Target, Ig-like domain-containing protein from Parachela (possibly one domain of it): MSAPKFESNLSPKKSEVIEMSGARFLAKVSGNPKPKIQWFKNDEPLVIVDARHSKLHIIEESDGTVGLNFVESAADDDATYKCVATNEHGKAESQCDLMVEAMPEAMKAQFK
Binder, the starting minibinder of 73 residues: SMTEEEEFVEMMKKVLKKMVEQVKDIYGGSDPEDKEELHEIMREIEEADSVEELVEIGKRLLELDRKIARKQS

Backbone model:
Amino acid sequence: MSAPKFESNLSPKKSEVIEMSGARFLAKVSGNPKPKIQWFKNDEPLVIVDARHSKLHIIEESDGTVGLNFVESAADDDATYKCVATNEHGKAESQCDLMVEAMPEAMKAQFK
Amino acid sequence: SMTEEEEFVEMMKKVLKKMVEQVKDIYGGSDPEDKEELHEIMREIEEADSVEELVEIGKRLLELDRKIARKQS
């Protein structure tokens, strides 16, 4: 039995991407019992309303790998993201920042 | 006018080159074929002279970006 621990913290700690391109953050979590994972965006619970159409995917693997995968970033993805791992023995957190640089509208129109 | 189009071409190049560098940084240690394609894309960006050329290059870059992202997820 052990409290949750980030064996590796969310990496990269900061990422800057241009709108429409991808971004990815990964961490490794240990703990026994296996921790429950919760994600936050700017200190509010991260909500993925329609997983079938979402460009943001939560990664959670049996080996303790957790993360976020942005297949196609948008301006409103610009935020601080926090992973909170919890079991009955404790709680651990890891945080990262995604900065999304806007693509000029005239250029973005070319790629529709 | 020619000045407006030239400015737009140069702006597109700047943005696309930055995007190439970001894809390299995000997916470092990626597949050698993907690294080679990114190098080719960078060369094509530098050589392009028209909006139409840069749009095609940009579509290739975005498609490659998504391919690499799906491999890593």

The binder meets the target mainly through its first and third helices. Helix 1 runs past the target's Ile18 and Glu101 and reaches the helix near the target's C-terminus, where Ala106, Met107, Gln110 and Phe111 offer a largely nonpolar surface. Helix 3 covers Phe111 and Met20, then continues to a more polar end of the site with Gly22, Arg24, Val71 and Glu72. At the start, the binder's Lys18 pairs with the target's Glu101, and its Arg66 with Glu72. Structures and outcomes alike are computed: the outcomes are estimates from predicted interface scores, and nothing here has been measured in a lab.

The first candidate carries two mutations, Ile26 to Thr in helix 1 and Glu37 to Gly in helix 2. It scores above the parent sequence, so both carry forward. Ile26 only grazes the target's Gly22, while Thr26 packs against Ala23. A smaller, partly polar side chain may suit this edge better. Residue 37 has no steady target contact either way, so its share in the gain is unknown.

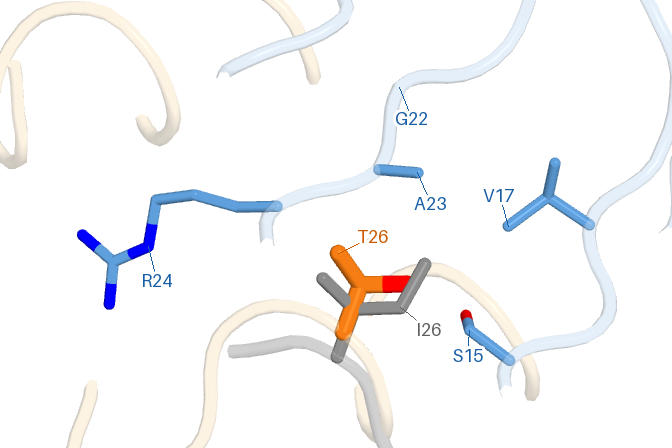
Ile26 (gray) to Thr (orange) on the binder, with the target's Ser15, Val17, Gly22, Ala23 and Arg24 in blue. Throughout, dashed lines are the polar contacts of just the one model drawn; only those that persist from model to model count as bonds in the text.

Next come three helix 3 mutations: Leu54 to Gly, Lys59 to Arg and Leu62 to Glu. This candidate scores far below the parent sequence, which stays in place. In the parent, Leu62 packs on Met20 and Ser21, Lys59 lies on Phe111, and Leu54 touches Phe111 lightly. The prediction settles on no reliable bound arrangement for the new version, so its contacts can't be compared. One plausible factor is the charge that Glu62 would bring to a mostly nonpolar patch.

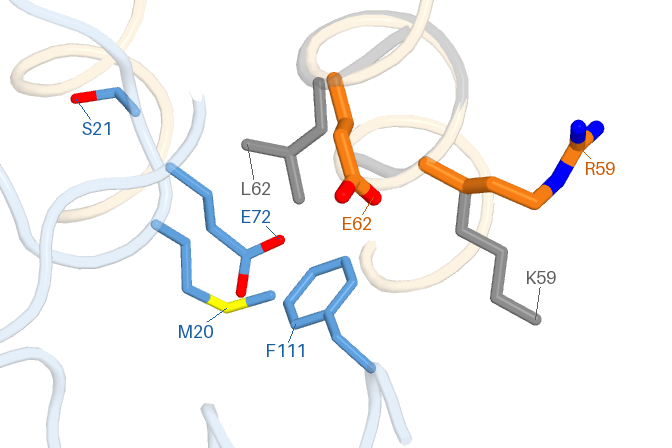
Leu62 to Glu and Lys59 to Arg, laid onto the earlier design's pose, near the target's Met20, Ser21, Glu72 and Phe111.

Lys18 to Arg, Leu62 to Phe and Asp65 to Gln are tried together, and the candidate scores above the parent sequence. All three are kept. Arg18 preserves the packing on Ile18 and the salt bridge to Glu101. Phe62 still covers Met20 and now reaches Phe111, while the side chain of Gln65 hydrogen-bonds to the backbone of Val71 as well as Gly22. The larger, aromatic Phe62 probably fills more of the nonpolar patch, though the three effects can't be separated.

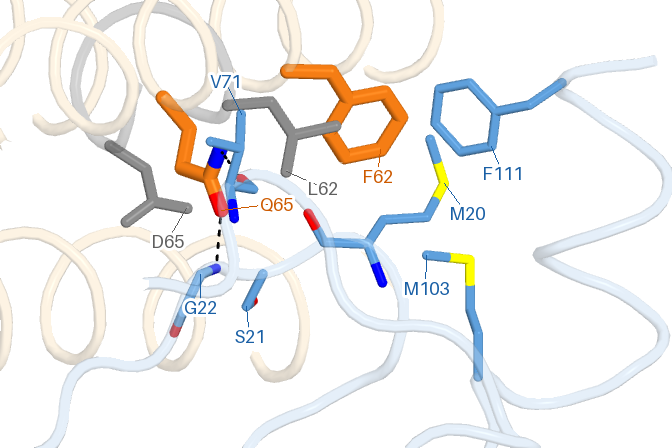
Asp65 to Gln and Leu62 to Phe, beside the target's Met20, Ser21, Gly22, Val71, Met103 and Phe111.

With Val20 to Ile and Gln72 to Phe, the candidate again scores above the parent sequence and replaces it. Residue 20 makes no steady target contact before or after. Gln72 both packs on and hydrogen-bonds to the target's Arg24; Phe72 keeps only the packing. The broad aromatic ring may cover Arg24 well enough to make up for the lost bond, but the contacts alone don't settle it.

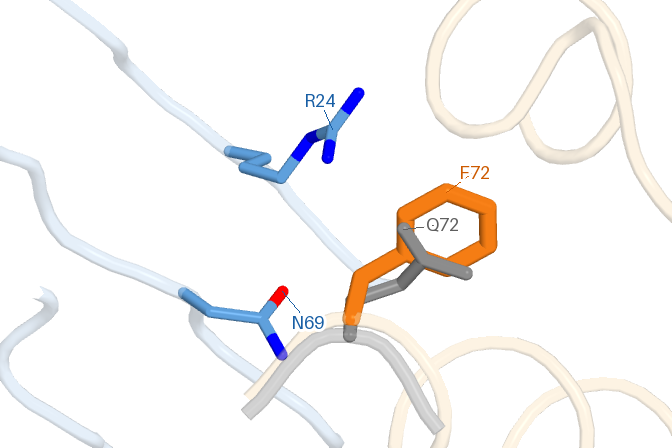
Gln72 to Phe at the end of helix 3, with the target's Arg24 and Asn69.

The next pair is Glu46 to Lys in helix 2 and Lys59 to Tyr in helix 3. The result is level with the parent sequence, which stays. Residue 46 has no steady target contact. At 59, Lys packs on Phe111, and Tyr does the same while its side chain adds a hydrogen bond to the backbone of Lys112. Both side chains are long enough to cover Phe111, which may be why the swap is tolerated.

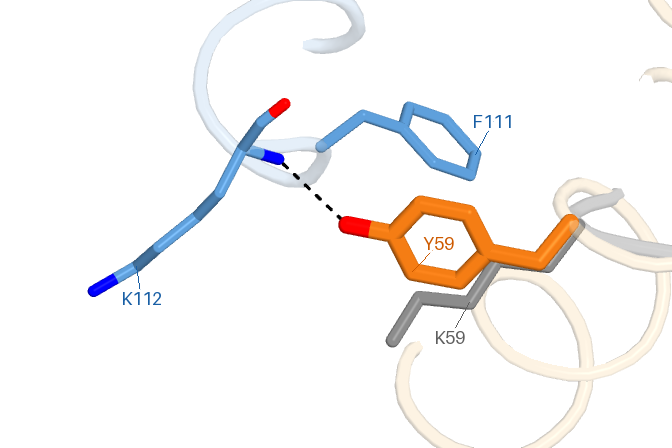
Lys59 to Tyr, with the target's Phe111 and Lys112.

Phe8 to Leu, near the start of helix 1, is paired with Glu40 to Arg in helix 2. The two sequences score about evenly, and the parent is retained. Phe8 packs on Ala106, Met107 and Gln110; Leu8 gives up Met107, while the binder's Met11 gains Ala106 and Met12 gains Gln110. Leu is still nonpolar, so it probably suits this surface too. Residue 40 stays clear of the target.

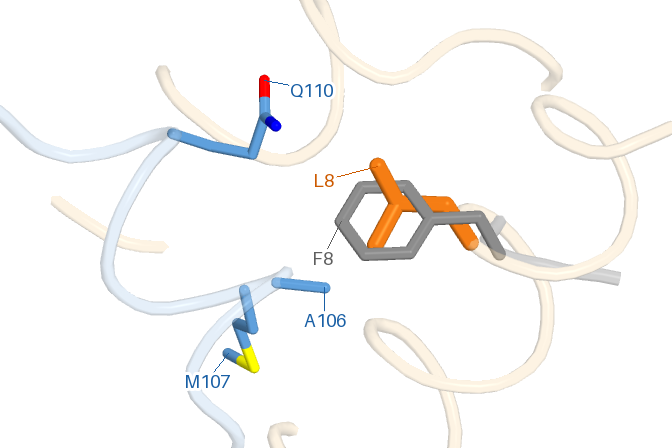
Phe8 to Leu, facing the target's Ala106, Met107 and Gln110.

Arg66 to Phe and Ala69 to Arg both alter helix 3. The candidate scores far below the parent sequence and is set aside. Phe66 still packs on Val71 but can't form the salt bridge that Arg66 makes with Glu72. The binder's Ala69 packs on Val71 and bonds through its backbone to the target's Asn69; Arg69 only skims Gly22 and Ala23. A lost charge pair and a bulky residue in a small one's place could each contribute.

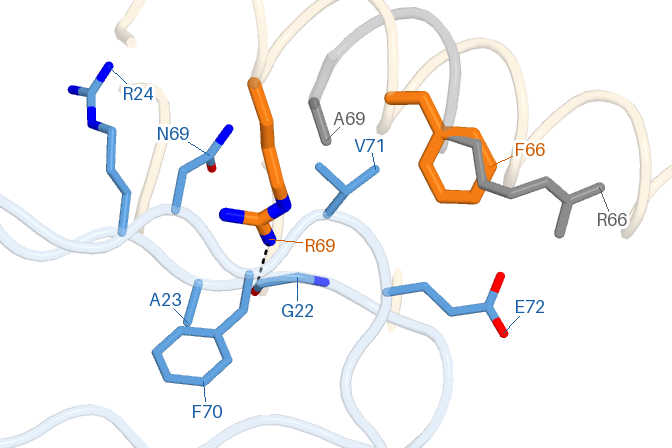
Arg66 to Phe and Ala69 to Arg, with the target's Gly22, Ala23, Arg24, Asn69, Phe70, Val71 and Glu72.

Val15 to Ile and Arg70 to Tyr give a candidate level with the parent sequence, which remains the reference. Ile15 keeps every contact of Val15: Ile18, Pro104 and Met107. Tyr70 holds on to Val71 and adds His57, while Met11 loses Met107 and Phe62 loses Met103. Val and Ile are similar nonpolar side chains, so little change at 15 is unsurprising.

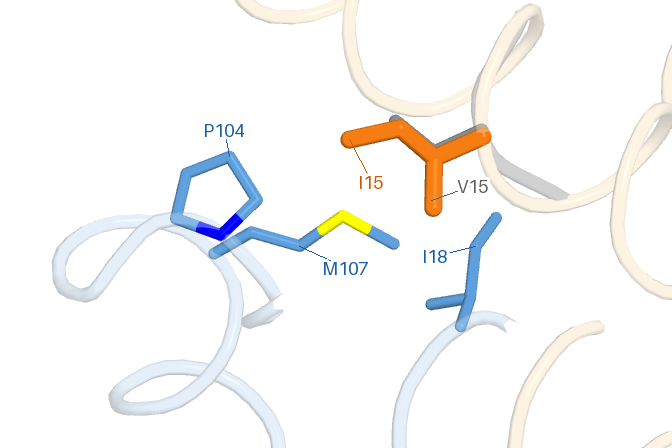
Val15 to Ile, against the target's Ile18, Pro104 and Met107.

Tyr27 to Phe in helix 1 and Phe62 to Ala in helix 3 are tested together. This version falls far below the parent sequence, so neither mutation is adopted. Phe27 still packs on Gly22 and Arg24 but, lacking a hydroxyl, loses the hydrogen bonds to Asn69 and to the backbone of Phe70. Ala62 keeps just a light touch on Met20, where Phe62 covers Met20, Met103 and Phe111. Either loss could matter, and nothing here separates them.

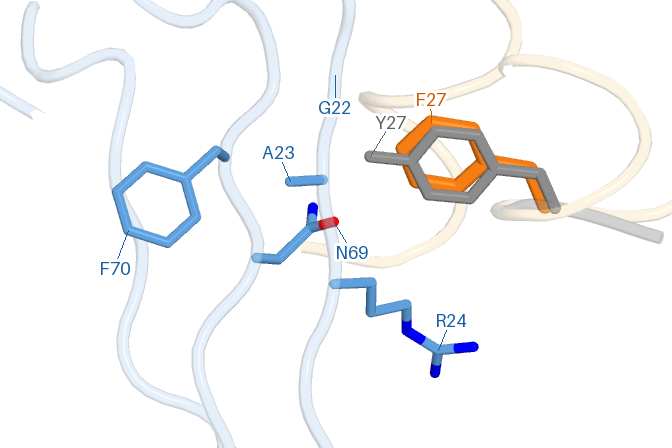
Tyr27 to Phe, with the target's Gly22, Ala23, Arg24, Asn69 and Phe70.

A candidate with Gln65 to Leu and Phe72 to Trp scores much the same as the parent sequence, which is kept. Gln65 is by now only lightly in contact with Met20 and Ser21, and Leu65 grazes Ser21 alone. Trp72 stays packed on Arg24 and adds Asn69. Another large aromatic at 72 seems to do the same job as Phe.

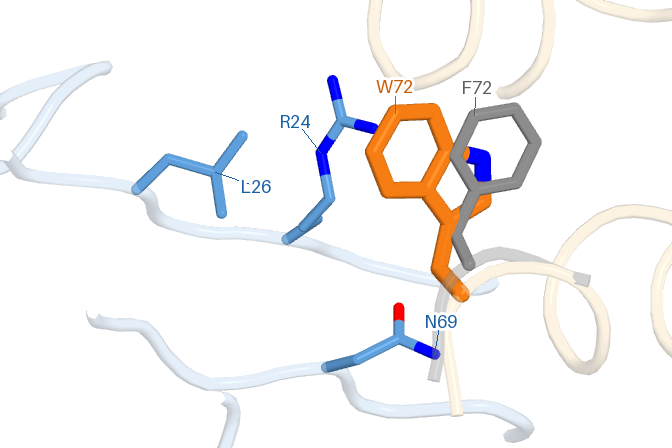
Phe72 to Trp, with the target's Arg24, Leu26 and Asn69.

Phe8 to Leu returns, now alongside Phe72 to Met, and the outcome matches the parent sequence, which is not replaced. Leu8 again trades Met107 for a gain elsewhere, with Met12 packing on Gln110. Met72 still packs on Arg24. Both replacements remain sizeable and nonpolar, which may be what these positions need.

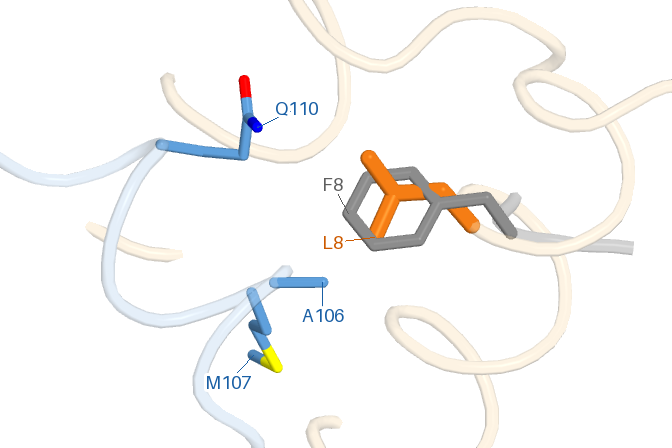
Phe8 to Leu, this time paired with Phe72 to Met, near the target's Ala106, Met107 and Gln110.

Three mutations follow: Phe8 to Tyr, Arg18 to Gln and Arg66 to Glu. Together they score far below the parent sequence, which stands. Tyr8 gains a hydrogen bond to Gln110 but leaves Ala106. Gln18 packs on Ile18 without the salt bridge to Glu101, and Glu66 replaces the pairing with Glu72 by one with the binder's own Lys55. Losing two positive charges opposite acidic residues is a likely cause, though no mutation is isolated.

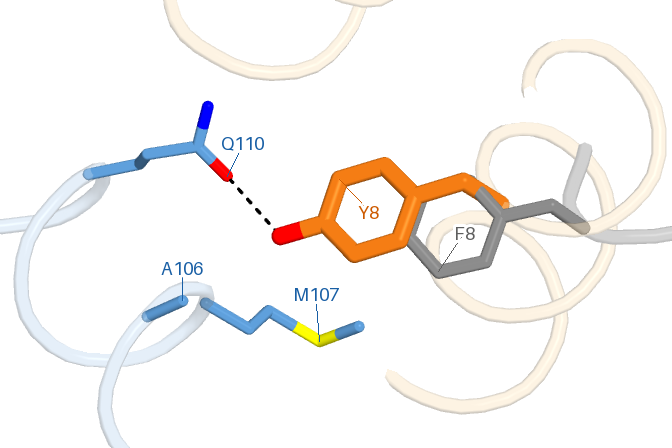
Phe8 to Tyr, with the target's Ala106, Met107 and Gln110.

Asp34 to Asn and Val55 to Thr make up a candidate that scores below the parent sequence, so the parent is unchanged. Residue 34 has no steady target contact, and position 55 packs on Gln110 and Phe111 in both versions. The contacts don't explain the drop. Thr is more polar than Val, which may suit the spot beside Phe111 less well.

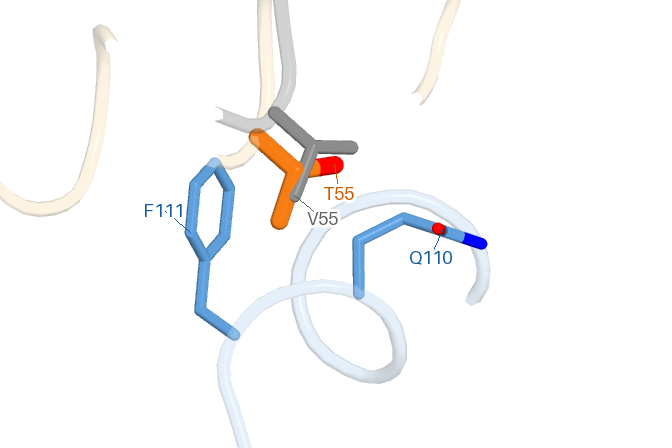
Val55 to Thr, with the target's Gln110 and Phe111.

Lys59 to Tyr and Phe72 to Met, each seen before with other partners, are now combined. The score is level with the parent sequence, and the parent is kept. Tyr59 again packs on Phe111 and bonds to the backbone of Lys112; Met72 stays on Arg24, while Phe62 loses Met103. The main contacts at both mutated positions survive, which fits the small effect.

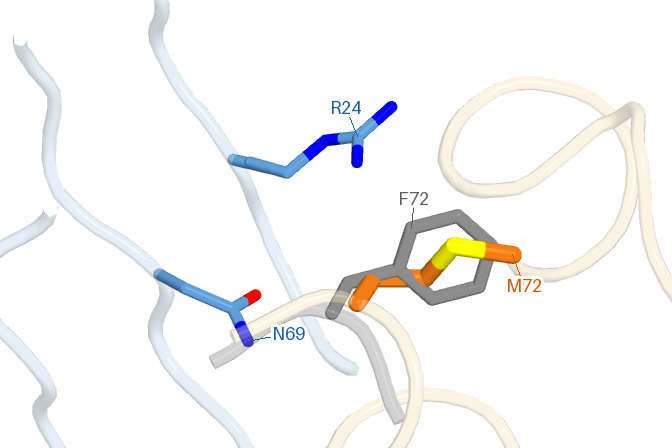
Phe72 to Met, with the target's Arg24 and Asn69.

Met19 to Thr, Gln22 to Lys and Leu54 to Glu put this candidate far below the parent sequence, and none is carried on. Met19 packs on Ile18 and Met103, whereas Thr19 merely brushes Ile18 and Ser21. Gln22 packs on Val17 and hydrogen-bonds to Ser21 and the backbone of Ile18; Lys22 keeps a single bond, to the backbone of Glu16. Position 54 grazes Phe111 either way. The shorter Thr probably leaves nonpolar surface uncovered, but the blame can't be divided.

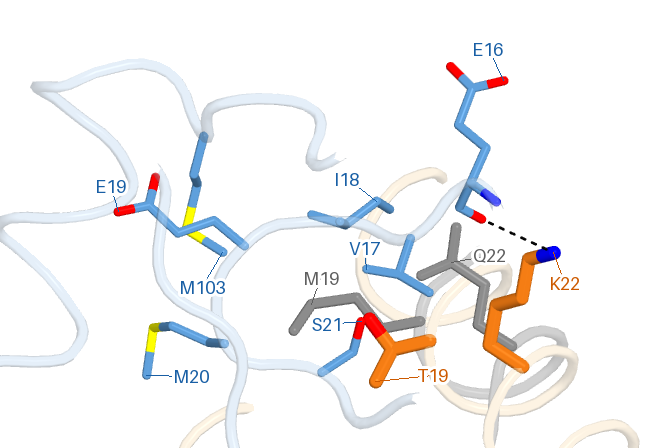
Gln22 to Lys and Met19 to Thr, with the target's Glu16, Val17, Ile18, Glu19, Met20, Ser21 and Met103.

Phe8 to Leu, Thr26 to Glu and Tyr27 to Trp give a score below the parent sequence, which holds its place. Leu8 behaves as before. Thr26 packs on Ala23 and Arg24, but Glu26 makes only loose contact there and with Ser15. Trp27 packs on Gly22, Ala23 and Arg24 yet lacks Tyr27's bonds to Asn69 and the Phe70 backbone. Size alone may not replace the Tyr hydroxyl.

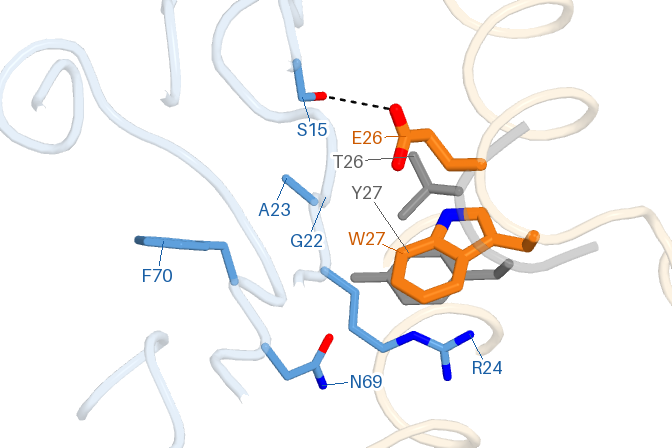
Tyr27 to Trp and Thr26 to Glu, with the target's Ser15, Gly22, Ala23, Arg24, Asn69 and Phe70.

Arg18 to Ser and Tyr27 to Met, both in helix 1, take the candidate far below the parent sequence, which remains. Ser18 touches Ile18 faintly and has no charge to pair with Glu101. Met27 packs on Gly22 and Ala23 but loses Arg24 and both hydrogen bonds, and neighboring Thr26 loses its packing as well. The missing charge and the missing hydroxyl are both plausible contributors.

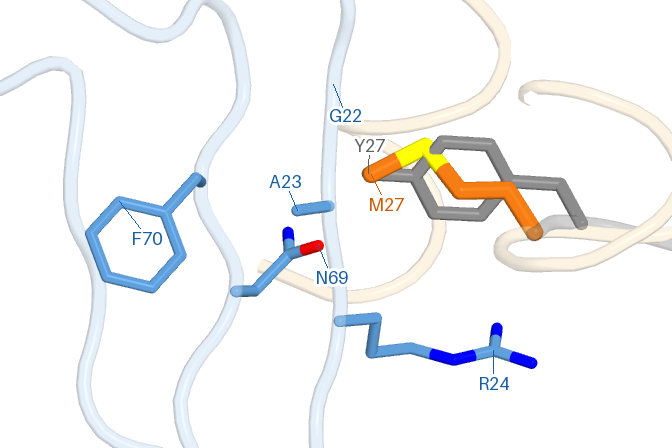
Tyr27 to Met, with the target's Gly22, Ala23, Arg24, Asn69 and Phe70.

Val51 to Phe and Arg70 to Lys, both in helix 3, also give a score far below the parent sequence, and neither is taken up. Phe51 still packs on Gln110, but Phe8 loses Met107 and Gln110, and Met12 loses Phe111. Lys70 no longer holds Val71. The bulkier Phe51 may disturb its neighbors, though Lys70 could share the cost.

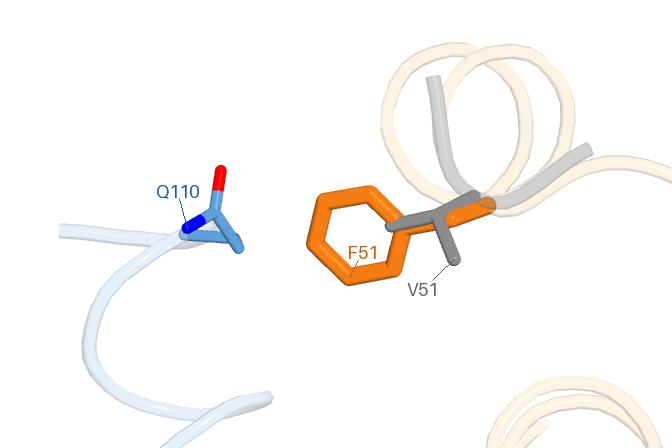
Val51 to Phe, with the target's Gln110.

The best design overall is therefore the parent sequence that emerged from the fourth candidate, with Lys18 to Arg, Val20 to Ile, Ile26 to Thr, Glu37 to Gly, Leu62 to Phe, Asp65 to Gln and Gln72 to Phe. It is predicted to score far above the starting design.

Final binder: SMTEEEEFVEMMKKVLKRMIEQVKDTYGGSDPEDKEGLHEIMREIEEADSVEELVEIGKRLFELQRKIARKFS

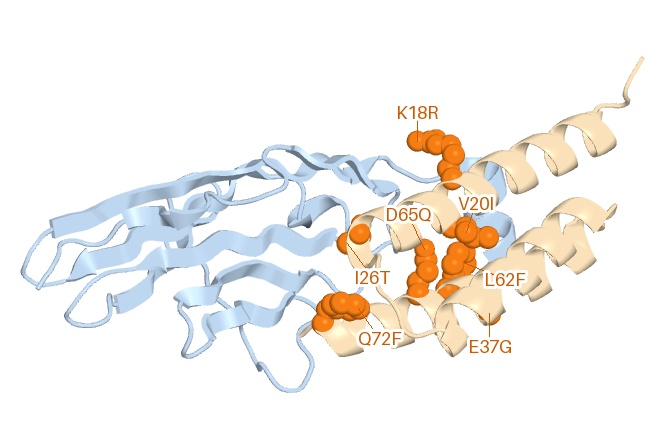
The whole final complex, target in pale blue and binder in pale orange, with side chains that differ from the start shown as orange spheres.

What the predictions favor on this target is a nonpolar core with a few well-placed polar partners. Against Met20, Met103 and Phe111, position 62 favors a large nonpolar side chain, with Phe the best choice so far; candidates with Glu or Ala there fall far behind, always with other changes. Position 8 accepts Phe or Leu against the C-terminal helix, and 15 accepts Val or Ile. Met19 and Val55 also look worth keeping, and Val51 is best left small. Position 59 takes Lys or Tyr over Phe111, and 72 takes Phe, Trp or Met over Arg24.

Around that core, positive charge appears useful at 18, facing Glu101, and at 66, facing Glu72. Tyr27 seems valuable for its hydroxyl as well as its ring, since Phe, Trp and Met all appear in lower-scoring candidates. Near Gly22 and Ala23, the modest Thr26 and the small Ala69 fit the pattern, while Gln65 looks replaceable. The things to avoid are charge in the nonpolar patch, lost partners for the two acidic residues, and extra bulk where helix 3 sits close. Most of these mutations were tested in company, so each lesson is a strong hint at best, not proof.